An antibody Fv against a bacterial Acb2/Tad1 hairpin domain-containing protein

The surface that the antibody covered had a helical face, where charged and nonpolar side chains lay together, and loops that offered exposed backbone. It belonged to a bacterial Acb2/Tad1 hairpin domain-containing protein. All structures and binding effects described here were predicted from computer models, not measured.

Target sequence: MSERKTEGSVCCESRPETEGEYRVGVSFNPGGNADVDLIKRMAANLIDAVGAAGKDHRCTAIAQTAFEEGAMWAVKSVTKPKRH

Starting Fv: VH: EVQLQESGPSLVKPSQTLSLTCSVTGDSVTSGDWSWIRKFPGNKLEYMGYIKSDGDTGYHPSLKSRISITRDTSKNQYYLQLNSVTTEDTATYYCARVQSDYWGQGTSVTVSS VL: DIVLTQSPATLSVTPGDSVSLSCRASQSIFDFLHWYQQKSHESPRLLIKYARDRMSGIPSRFSGSGSGTDFTLSINSVETEDFGMYFCQQALIRITTFGGGTKLEIK

Computed backbone of the complex, before any changes:
């Protein structure tokens, strides 16, 4: 479920998700954190770009996995509570 | 369902501080990012700034010297303080969670002698 | 500073006409462009996310296109409830910015 709808408004079924959007879960942001949305959209775009431009299947798969993993750590970083 | 409601004065004198409250129901003000946006006469929108779930803030560069966004988690409210207002600060002020397209109704503020 | 320039400033049409509203960014924002509608005395309403993704509940006559710096909101067969202001918003930089708006009004 996208966050939204409101929930306010709910995105979007006007087109199928891309591979990158699916892999990062681009619509999943229950906390409404804008940094999460940005990170996920950029990571999805990277996954899709290398999918389209890649010449070697193995390298493409490794790169896409790395971008997906990086997105997971980045999301953890921007949602981490402050240390007291 | 998340609801936002602005409250505060509708008239403020030049050089004074504009103080507005956003009351949030249906979700915690510590969940997500919460913003203030204003619409000037002539229908121009300006994003003023935000407060994040952890309390960190960010402000529009033109407002940085006189804006403050704070919150009170026990009341589930967040606040706008805009110091040293002029007639150019006359606008309709919205509180919003833009990521989720939640907006308050807007409150009209006139800065006039 | 990402500046969004919307044109035209005003668009006068008869219901049933099809229209296109333009938004240009001062630098590439990839697909980080959202479209809002705001009618008189109402809060803004999100129509399109990420240049082309129509929000749930938004009529199919609304569509978005473009990437990089050049974006278009299209309304096929304008209906009477569509009149009002339309704004684009860049979502790339955290302190977001809005375009100056296009007023869609009845001829």
């Amino acid at each position: 479920m996208s966050e939204r709808k409101t929930e306010g408004s709910v995105c979007c079924e006007s087109r199928p998700e891309t591979e990158g959007e699916y892999r990062v879960g681009v619509s999943f942001n229950p906390g409404g954190n804008a940094d999460v949305d940005l990170i996920k959209r950029m990571a999805a775009n990277l996954i899709d770009a290398v999918g389209a431009a890649g010449k070697d299947h193995r390298c493409t798969a490794i790169a896409q996995t790395a971008f997906e993993e990086g997105a997971m750590w980045a999301v953890k970083s921007v949602t981490k509570p402050k240390r007291h | 369902e998340v609801q936002l409601q602005e409250s505060g004065p509708s008239l403020v004198k030049p050089s004074q501080t504009l103080s507005l409250t956003c009351s949030v129901t249906g979700d915690s003000v510590t969940s997500g990012d919460w913003s203030w946006i204003r619409k000037f006469p002539g229908n121009k929108l300006e994003y003023m700034g935000y407060i994040k779930s952890d309390g960190d803030t960010g402000y529009h560069p033109s407002l940085k010297s006189r804006i403050s966004i704070t919150r009170d988690t026990s009341k589930n409210q967040y606040y706008l303080q805009l110091n040293s207002v002029t007639t150019e600060d006359t606008a309709t002020y919205y509180c919003a969670r833009v990521q989720s397209d939640y907006w308050g109704q807007g409150t009209s503020v006139t800065v006039s002698s | 500073d990402i500046v969004l320039t919307q044109s035209p400033a005003t668009l006068s049409v008869t219901p049933g006409d099809s229209v296109s509203l333009s938004c240009r960014a001062s630098q590439s924002i990839f697909d980080f462009l959202h479209w809002y509608q705001q009618k008189s005395h109402e809060s803004p309403r999100l129509l399109i996310k990420y240049a082309r993704d129509r929000m749930s509940g938004i009529p199919s006559r609304f569509s978005g296109s473009g990437s990089g710096t050049d974006f278009t909101l299209s309304i096929n067969s304008v209906e009477t409830e569509d009149f009002g202001m339309y704004f684009c918003q860049q979502a790339l930089i955290r302190i977001t910015t809005f375009g100056g708006g296009t007023k869609l009004e009845i001829k």

Numbering is sequential along each chain. Antibody residues are marked heavy or light, and unmarked residues are the target's. In the starting design, the first parent, light F32 rested on L38, R41 and M42, and light D53 formed salt bridges with R15 and R41. Heavy K52 and light R94 paired with D35, while CDR-H3 and CDR-L2 ran along the N-terminal loop.

Heavy G32->L, light K49->W and light D53->A were together predicted to destabilize the complex severely. Heavy G32 in CDR-H1 had hydrogen bonded to G31 through the backbone, and light K49 in the framework had grazed C11. No reliable pose emerged, so added bulk at these sites could not be separated from the removal of the CDR-L2 carboxylate that had paired with R15 and R41.

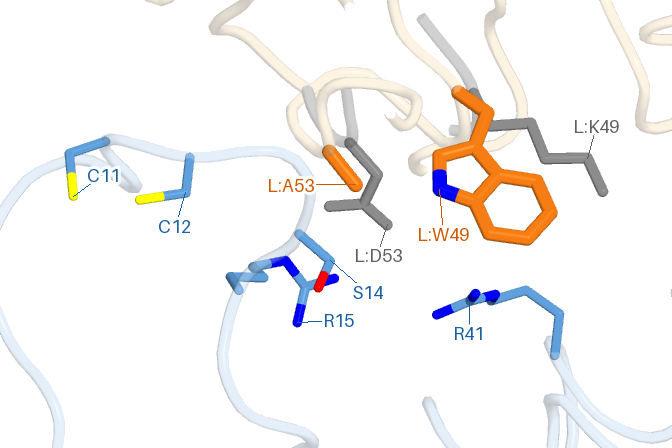
Light D53->A and K49->W are shown near C11, R15 and R41, with old side chains in gray, new ones in orange and target residues in blue. Throughout, dashed lines are the polar contacts of just the one model drawn; the text goes by what most predictions agree on, which may be fewer bonds.

When heavy S100->D, light Y50->R and light D53->E were introduced, predicted binding weakened. Heavy S100 in CDR-H3 had bonded to the backbone of S9, and light Y50 in CDR-L2 had lain against R41. An arginine there might have repelled R41, but the mutant's placement was too uncertain to tell.

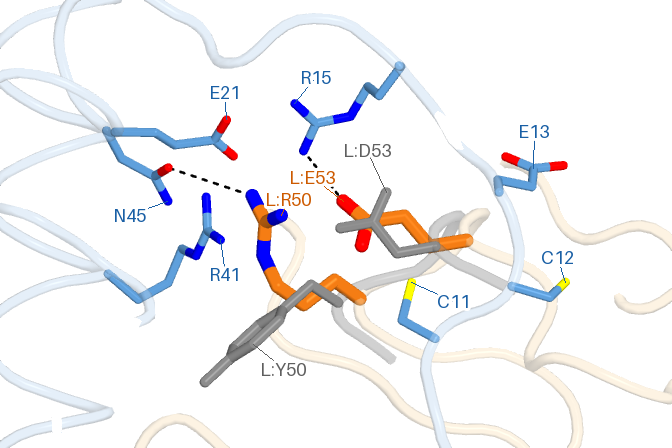
Light D53->E and Y50->R are shown near R15, E21 and R41.

What heavy K52->R and heavy S100->G did to modelled binding was weaken it. Arginine kept the CDR-H2 charge that had paired with D35, and glycine kept the backbone that had met S9. Their different shape and flexibility may have mattered, though again no dependable pose was found.

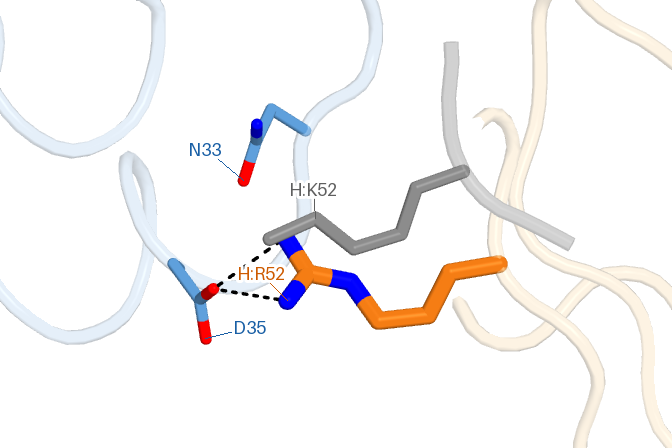
Heavy K52->R is shown near N33 and D35.

Set against the parent, the mutant with heavy Q99->Y and light R94->G was inferior in predicted binding. Heavy Q99 in CDR-H3 had touched G32 and hydrogen bonded to D37. Light R94 in CDR-L3 had covered A34 and paired with D35, which a glycine could not do. The new pose was unresolved.

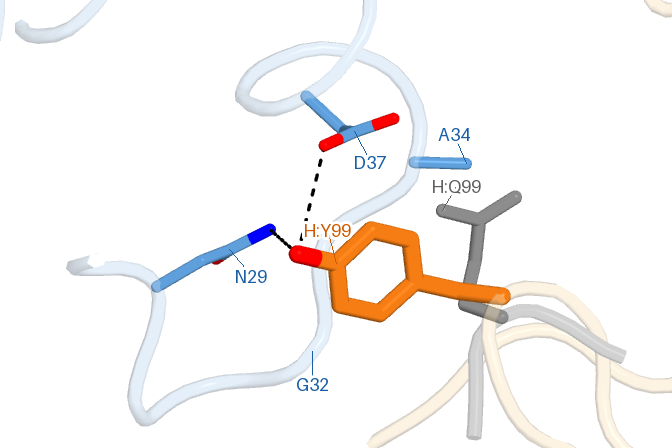
Heavy Q99->Y is shown near N29, G32, A34 and D37.

Heavy D33->E, heavy S100->R and heavy D101->G left the computed stability of the complex about unchanged. Heavy E33 in CDR-H1 kept the hydrogen bond to the A34 backbone. Heavy R100 gave up the backbone bond to S9 and only brushed nearby loops, while heavy G101 lost the salt bridge to R4 and the hydrogen bond to S9. These contacts seemed dispensable in this setting, and the parent was kept.

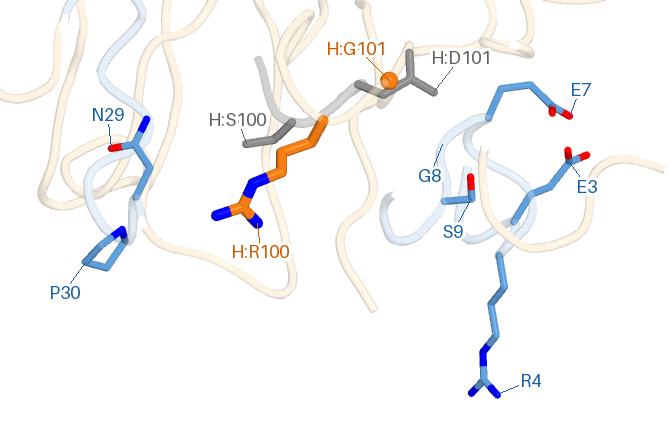
Heavy S100->R and D101->G are shown near R4, S9, N29 and P30.

With heavy S100->T and light L92->I, predicted binding stayed about the same. Heavy T100 leaned on S9 in place of the backbone bond, and light I92 in CDR-L3 settled against M42, which leucine had hardly reached. The pose shifted, and light S56 gained a backbone bond to C11. Gains and losses apparently balanced, so the starting design remained the parent.

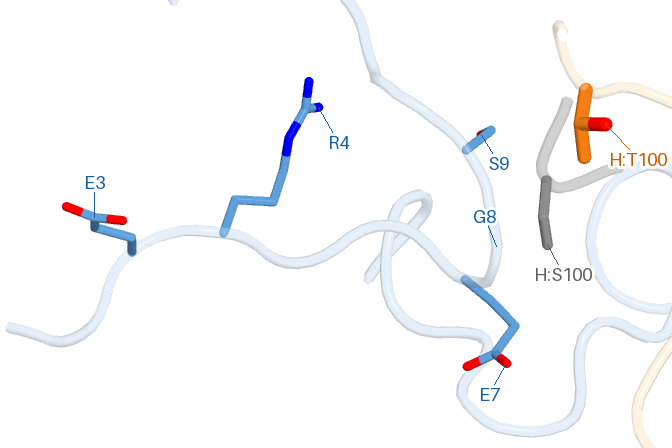
Heavy S100->T is shown near E7, G8 and S9.

The effect of heavy Q99->Y and light D31->E was to strengthen predicted binding. Heavy Y99 lay against A34, replacing glutamine's contacts with G32 and D37. In CDR-L1, the longer light E31 hydrogen bonded to N45, which aspartate had only skimmed. Light Y50 gained a hydrogen bond to D37 and light R52 met R15, although heavy D33 lost its bond to A34. This mutant became the parent, suggesting that the earlier setback with the same tyrosine owed something to losing light R94.

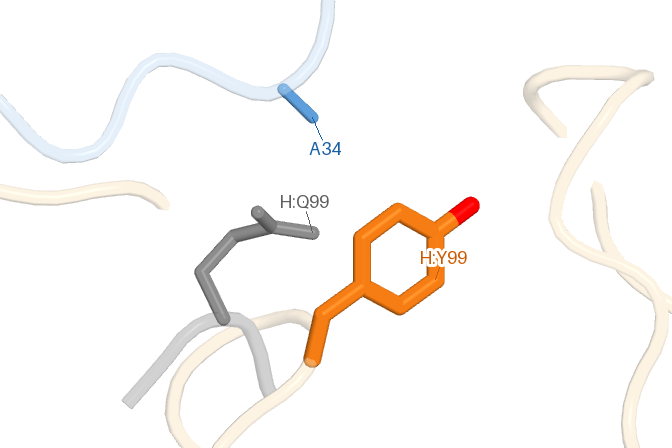
Heavy Q99->Y is shown beside A34, with the old binder laid onto the new pose.

Compared with this parent, heavy G32->D with light F32->I gave poorer modelled binding. Heavy D32 made only glancing contact, and light I32 still covered L38, R41 and M42, without the flat ring. The pose moved, however, bringing heavy D33 near the like-charged D35 and breaking the salt bridges from heavy K52 to D35 and heavy D56 to K82. Light K49 paired with D37 in place of the light Y50 hydrogen bond, apparently too little to compensate.

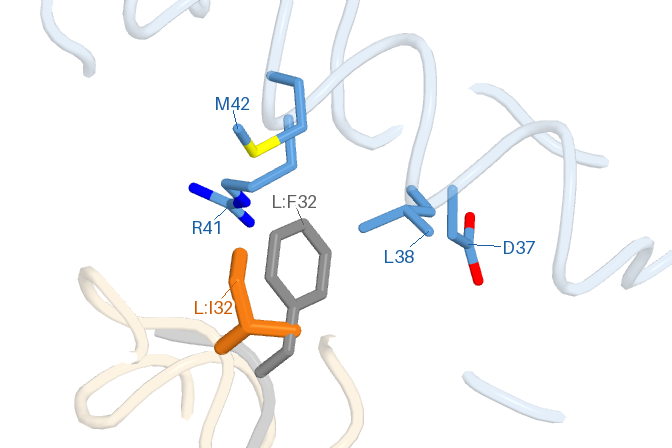
Light F32->I is shown near D37, L38, R41 and M42.

Heavy S53->R and heavy D54->Y, neighbors in CDR-H2, were predicted to stabilize the complex. The serine had made no lasting contact, whereas heavy R53 reached the G31 backbone and lay against N33. The aspartate had just grazed K82, whereas heavy Y54 rested on P81 and K82, with a backbone hydrogen bond to the latter. As the pose shifted, light R52 paired with E21 and heavy D56 let go of K82. Larger side chains seemed to bridge a gap here, and both were carried forward.

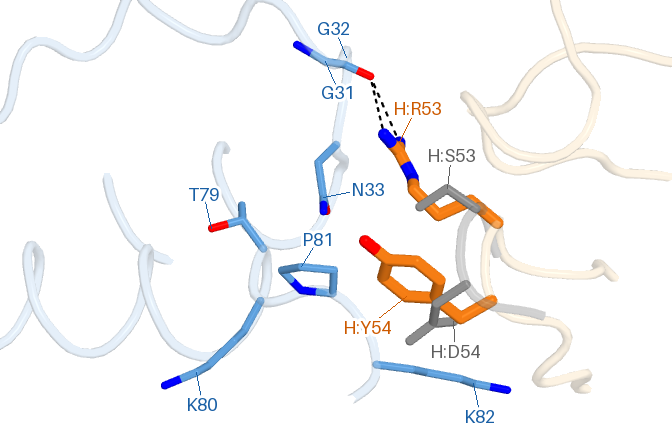
Heavy D54->Y and S53->R are shown near G31, N33, P81 and K82.

Introducing light D53->Q and light M55->V into CDR-L2 lowered the predicted affinity. Light Q53 still touched C12, but a neutral hydrogen bond to R41 replaced the salt bridges to R15 and R41. The shorter light V55 no longer reached C11, and in the shifted pose light R52 lost R15 and E21. Lost charge and lost reach could each have contributed.

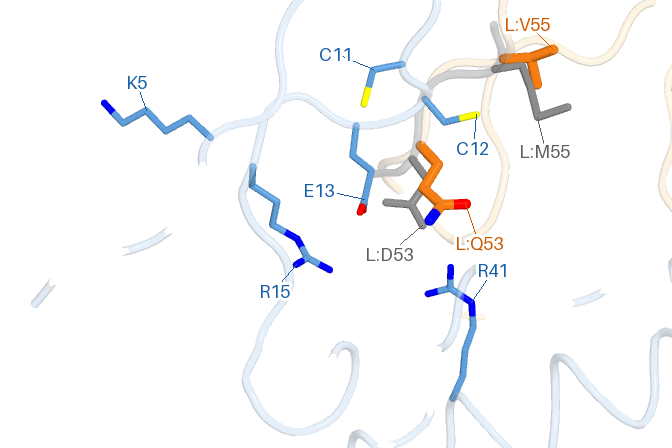
Light D53->Q and M55->V are shown near C11, C12, R15 and R41.

What heavy S100->R, heavy Y102->V and light S56->F did to computed binding was strengthen it. Heavy S100 had by now lost steady contact, and the arginine hydrogen bonded to the P30 backbone. Heavy Y102 in CDR-H3 and light S56 in CDR-L2 had both engaged K5. Their replacements left it, the valine brushing E7 and the phenylalanine pairing its backbone with that of V10. Heavy Y99 added contacts with N29 and G32, while heavy R53 left N33. The arginine had appeared in a neutral mutant earlier, so context probably mattered. This mutant became the parent.

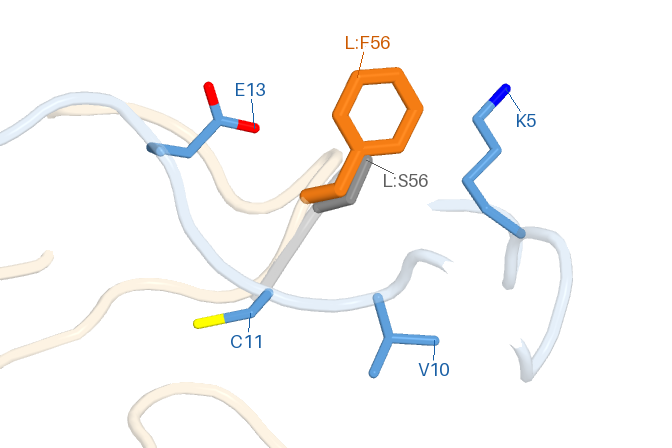
Light S56->F is shown near K5, V10 and C11.

Set against it, the mutant with heavy V98->L and light I93->R had inferior predicted binding. Heavy V98 in CDR-H3 had skimmed G32 and A34, but the leucine made no steady contact, nor did either residue at light 93 in CDR-L3. The damage seemed indirect: the pose shifted, and heavy R53, Y54 and Y99 lost contacts with G31, K82 and A34, respectively.

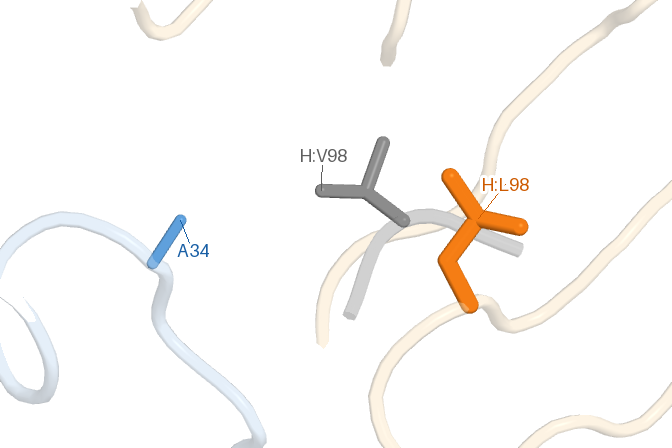
Heavy V98->L is shown near A34.

Heavy D101->G with light R54->K destabilized the modelled complex. Neither aspartate nor glycine at heavy 101 held the target. In CDR-L2, light R54 had lain against E13 and bonded to its backbone, whereas the lysine only grazed it. Heavy D56 regained K82, but the same heavy R53, Y54 and Y99 contacts were lost, suggesting a disturbance beyond the mutated sites.

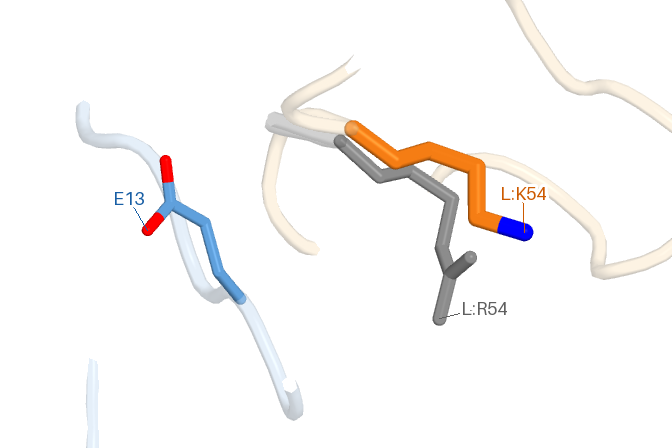
Light R54->K is shown beside E13.

With heavy Y54->F and light F32->R, predicted binding weakened sharply. Heavy F54 rested on K80 and P81 and lacked the hydrogen bond to K82. Light R32 paired with D37 but left M42 and placed a positive charge beside R41, and heavy Y99 lost N29. Repulsion and poorer nonpolar cover plausibly outweighed the new salt bridge, though the missing tyrosine hydroxyl could also have mattered.

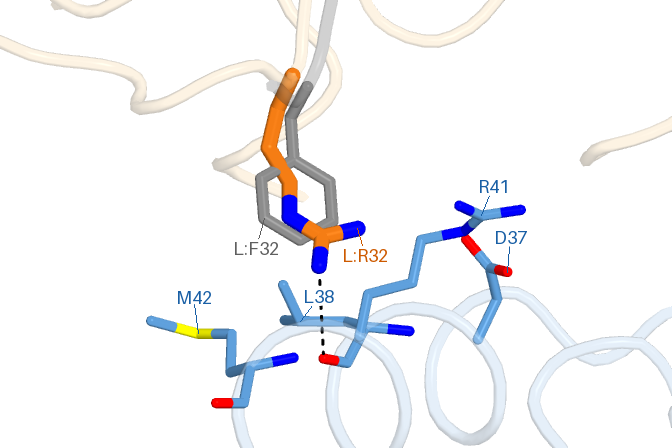
Light F32->R is shown near D37, L38, R41 and M42.

The effect of heavy S31->L, light R54->K and light I93->R was to strengthen predicted binding. Heavy L31 in CDR-H1 lost serine's faint contact with G31, and light R93 again had no steady partner. This time light K54 kept the backbone bond to E13 and added a salt bridge to it, while heavy D101 and light M55 closed on S9. Both light-chain mutations had appeared in weaker mutants, so the gain seemed to belong to the combination, which was carried forward.

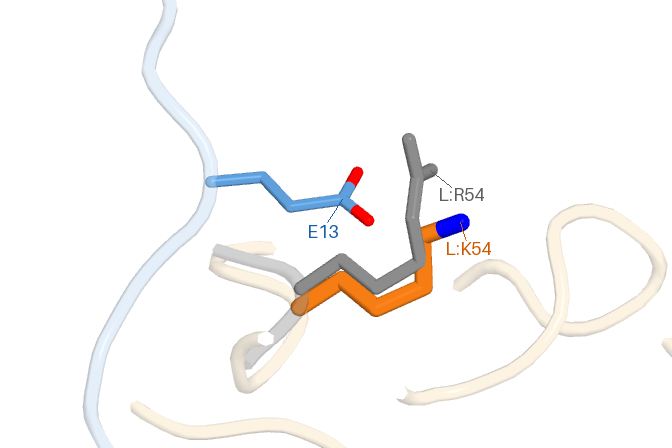
Light R54->K is shown next to E13.

Set against this parent, the mutant with heavy D101->Y, light F32->Y and light D53->E was far inferior in predicted binding. Heavy D101 had nestled against G8 and S9 and hydrogen bonded to S9, whereas the tyrosine only brushed D37. Light Y32 kept the ring contacts and added a hydrogen bond to N45. Light E53 kept the salt bridges but left C12 and approached the like-charged E21. The pose shifted, costing the contacts of heavy Y99 with D37, heavy V102 with E7 and light F30 with M42. No mutation could be blamed alone.

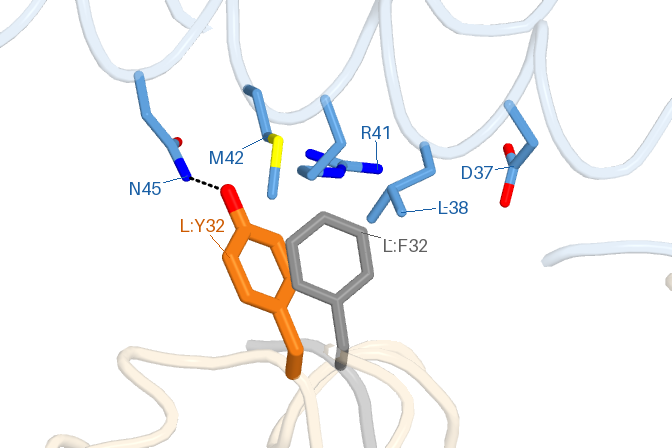
Light F32->Y is shown near L38, R41, M42 and N45.

The best design therefore carried heavy S31->L, S53->R, D54->Y, Q99->Y, S100->R and Y102->V, with light D31->E, R54->K, S56->F and I93->R. It was predicted to bind far better than the starting design, with a confidently modelled interface.

Final Fv: VH: EVQLQESGPSLVKPSQTLSLTCSVTGDSVTLGDWSWIRKFPGNKLEYMGYIKRYGDTGYHPSLKSRISITRDTSKNQYYLQLNSVTTEDTATYYCARVYRDVWGQGTSVTVSS VL: DIVLTQSPATLSVTPGDSVSLSCRASQSIFEFLHWYQQKSHESPRLLIKYARDKMFGIPSRFSGSGSGTDFTLSINSVETEDFGMYFCQQALRRITTFGGGTKLEIK

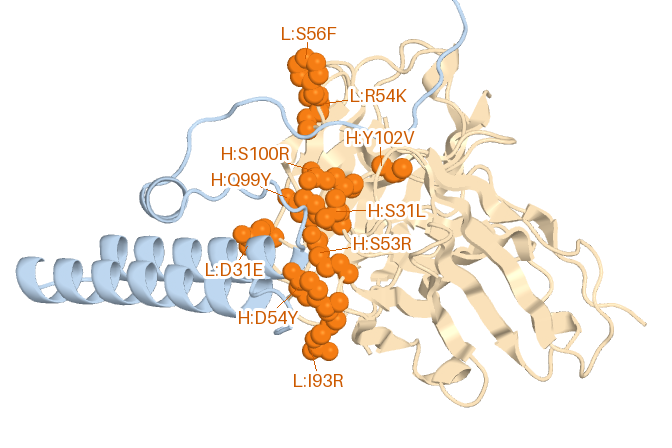
The final complex is shown with the target in pale blue, the binder in pale orange and side chains that differ from the start as orange spheres.

On the helical face, the predictions favored phenylalanine at light 32 over L38, R41 and M42, glutamate at light 31 reaching N45, and tyrosines at light 50 and heavy 99 bonding to D37. They favored complementary charges: aspartate at light 53 for R15 and R41, and basic side chains at heavy 52 and light 94 for D35, light 52 for E21 and light 54 for E13. Along the loops, they favored arginines at heavy 53 and 100 reaching the backbone from P30 to G32, tyrosine at heavy 54 on P81, a small polar aspartate at heavy 101 against S9, methionine at light 55 on C11, and backbone pairing with V10 and E13.

Because mutations came in groups, these preferences are inferences. The predictions argued against placing a positive charge beside R41, removing the partners of D35, or replacing heavy G32, light F32 or light D53, since every mutant that did so fared worse, even when the substitution looked conservative.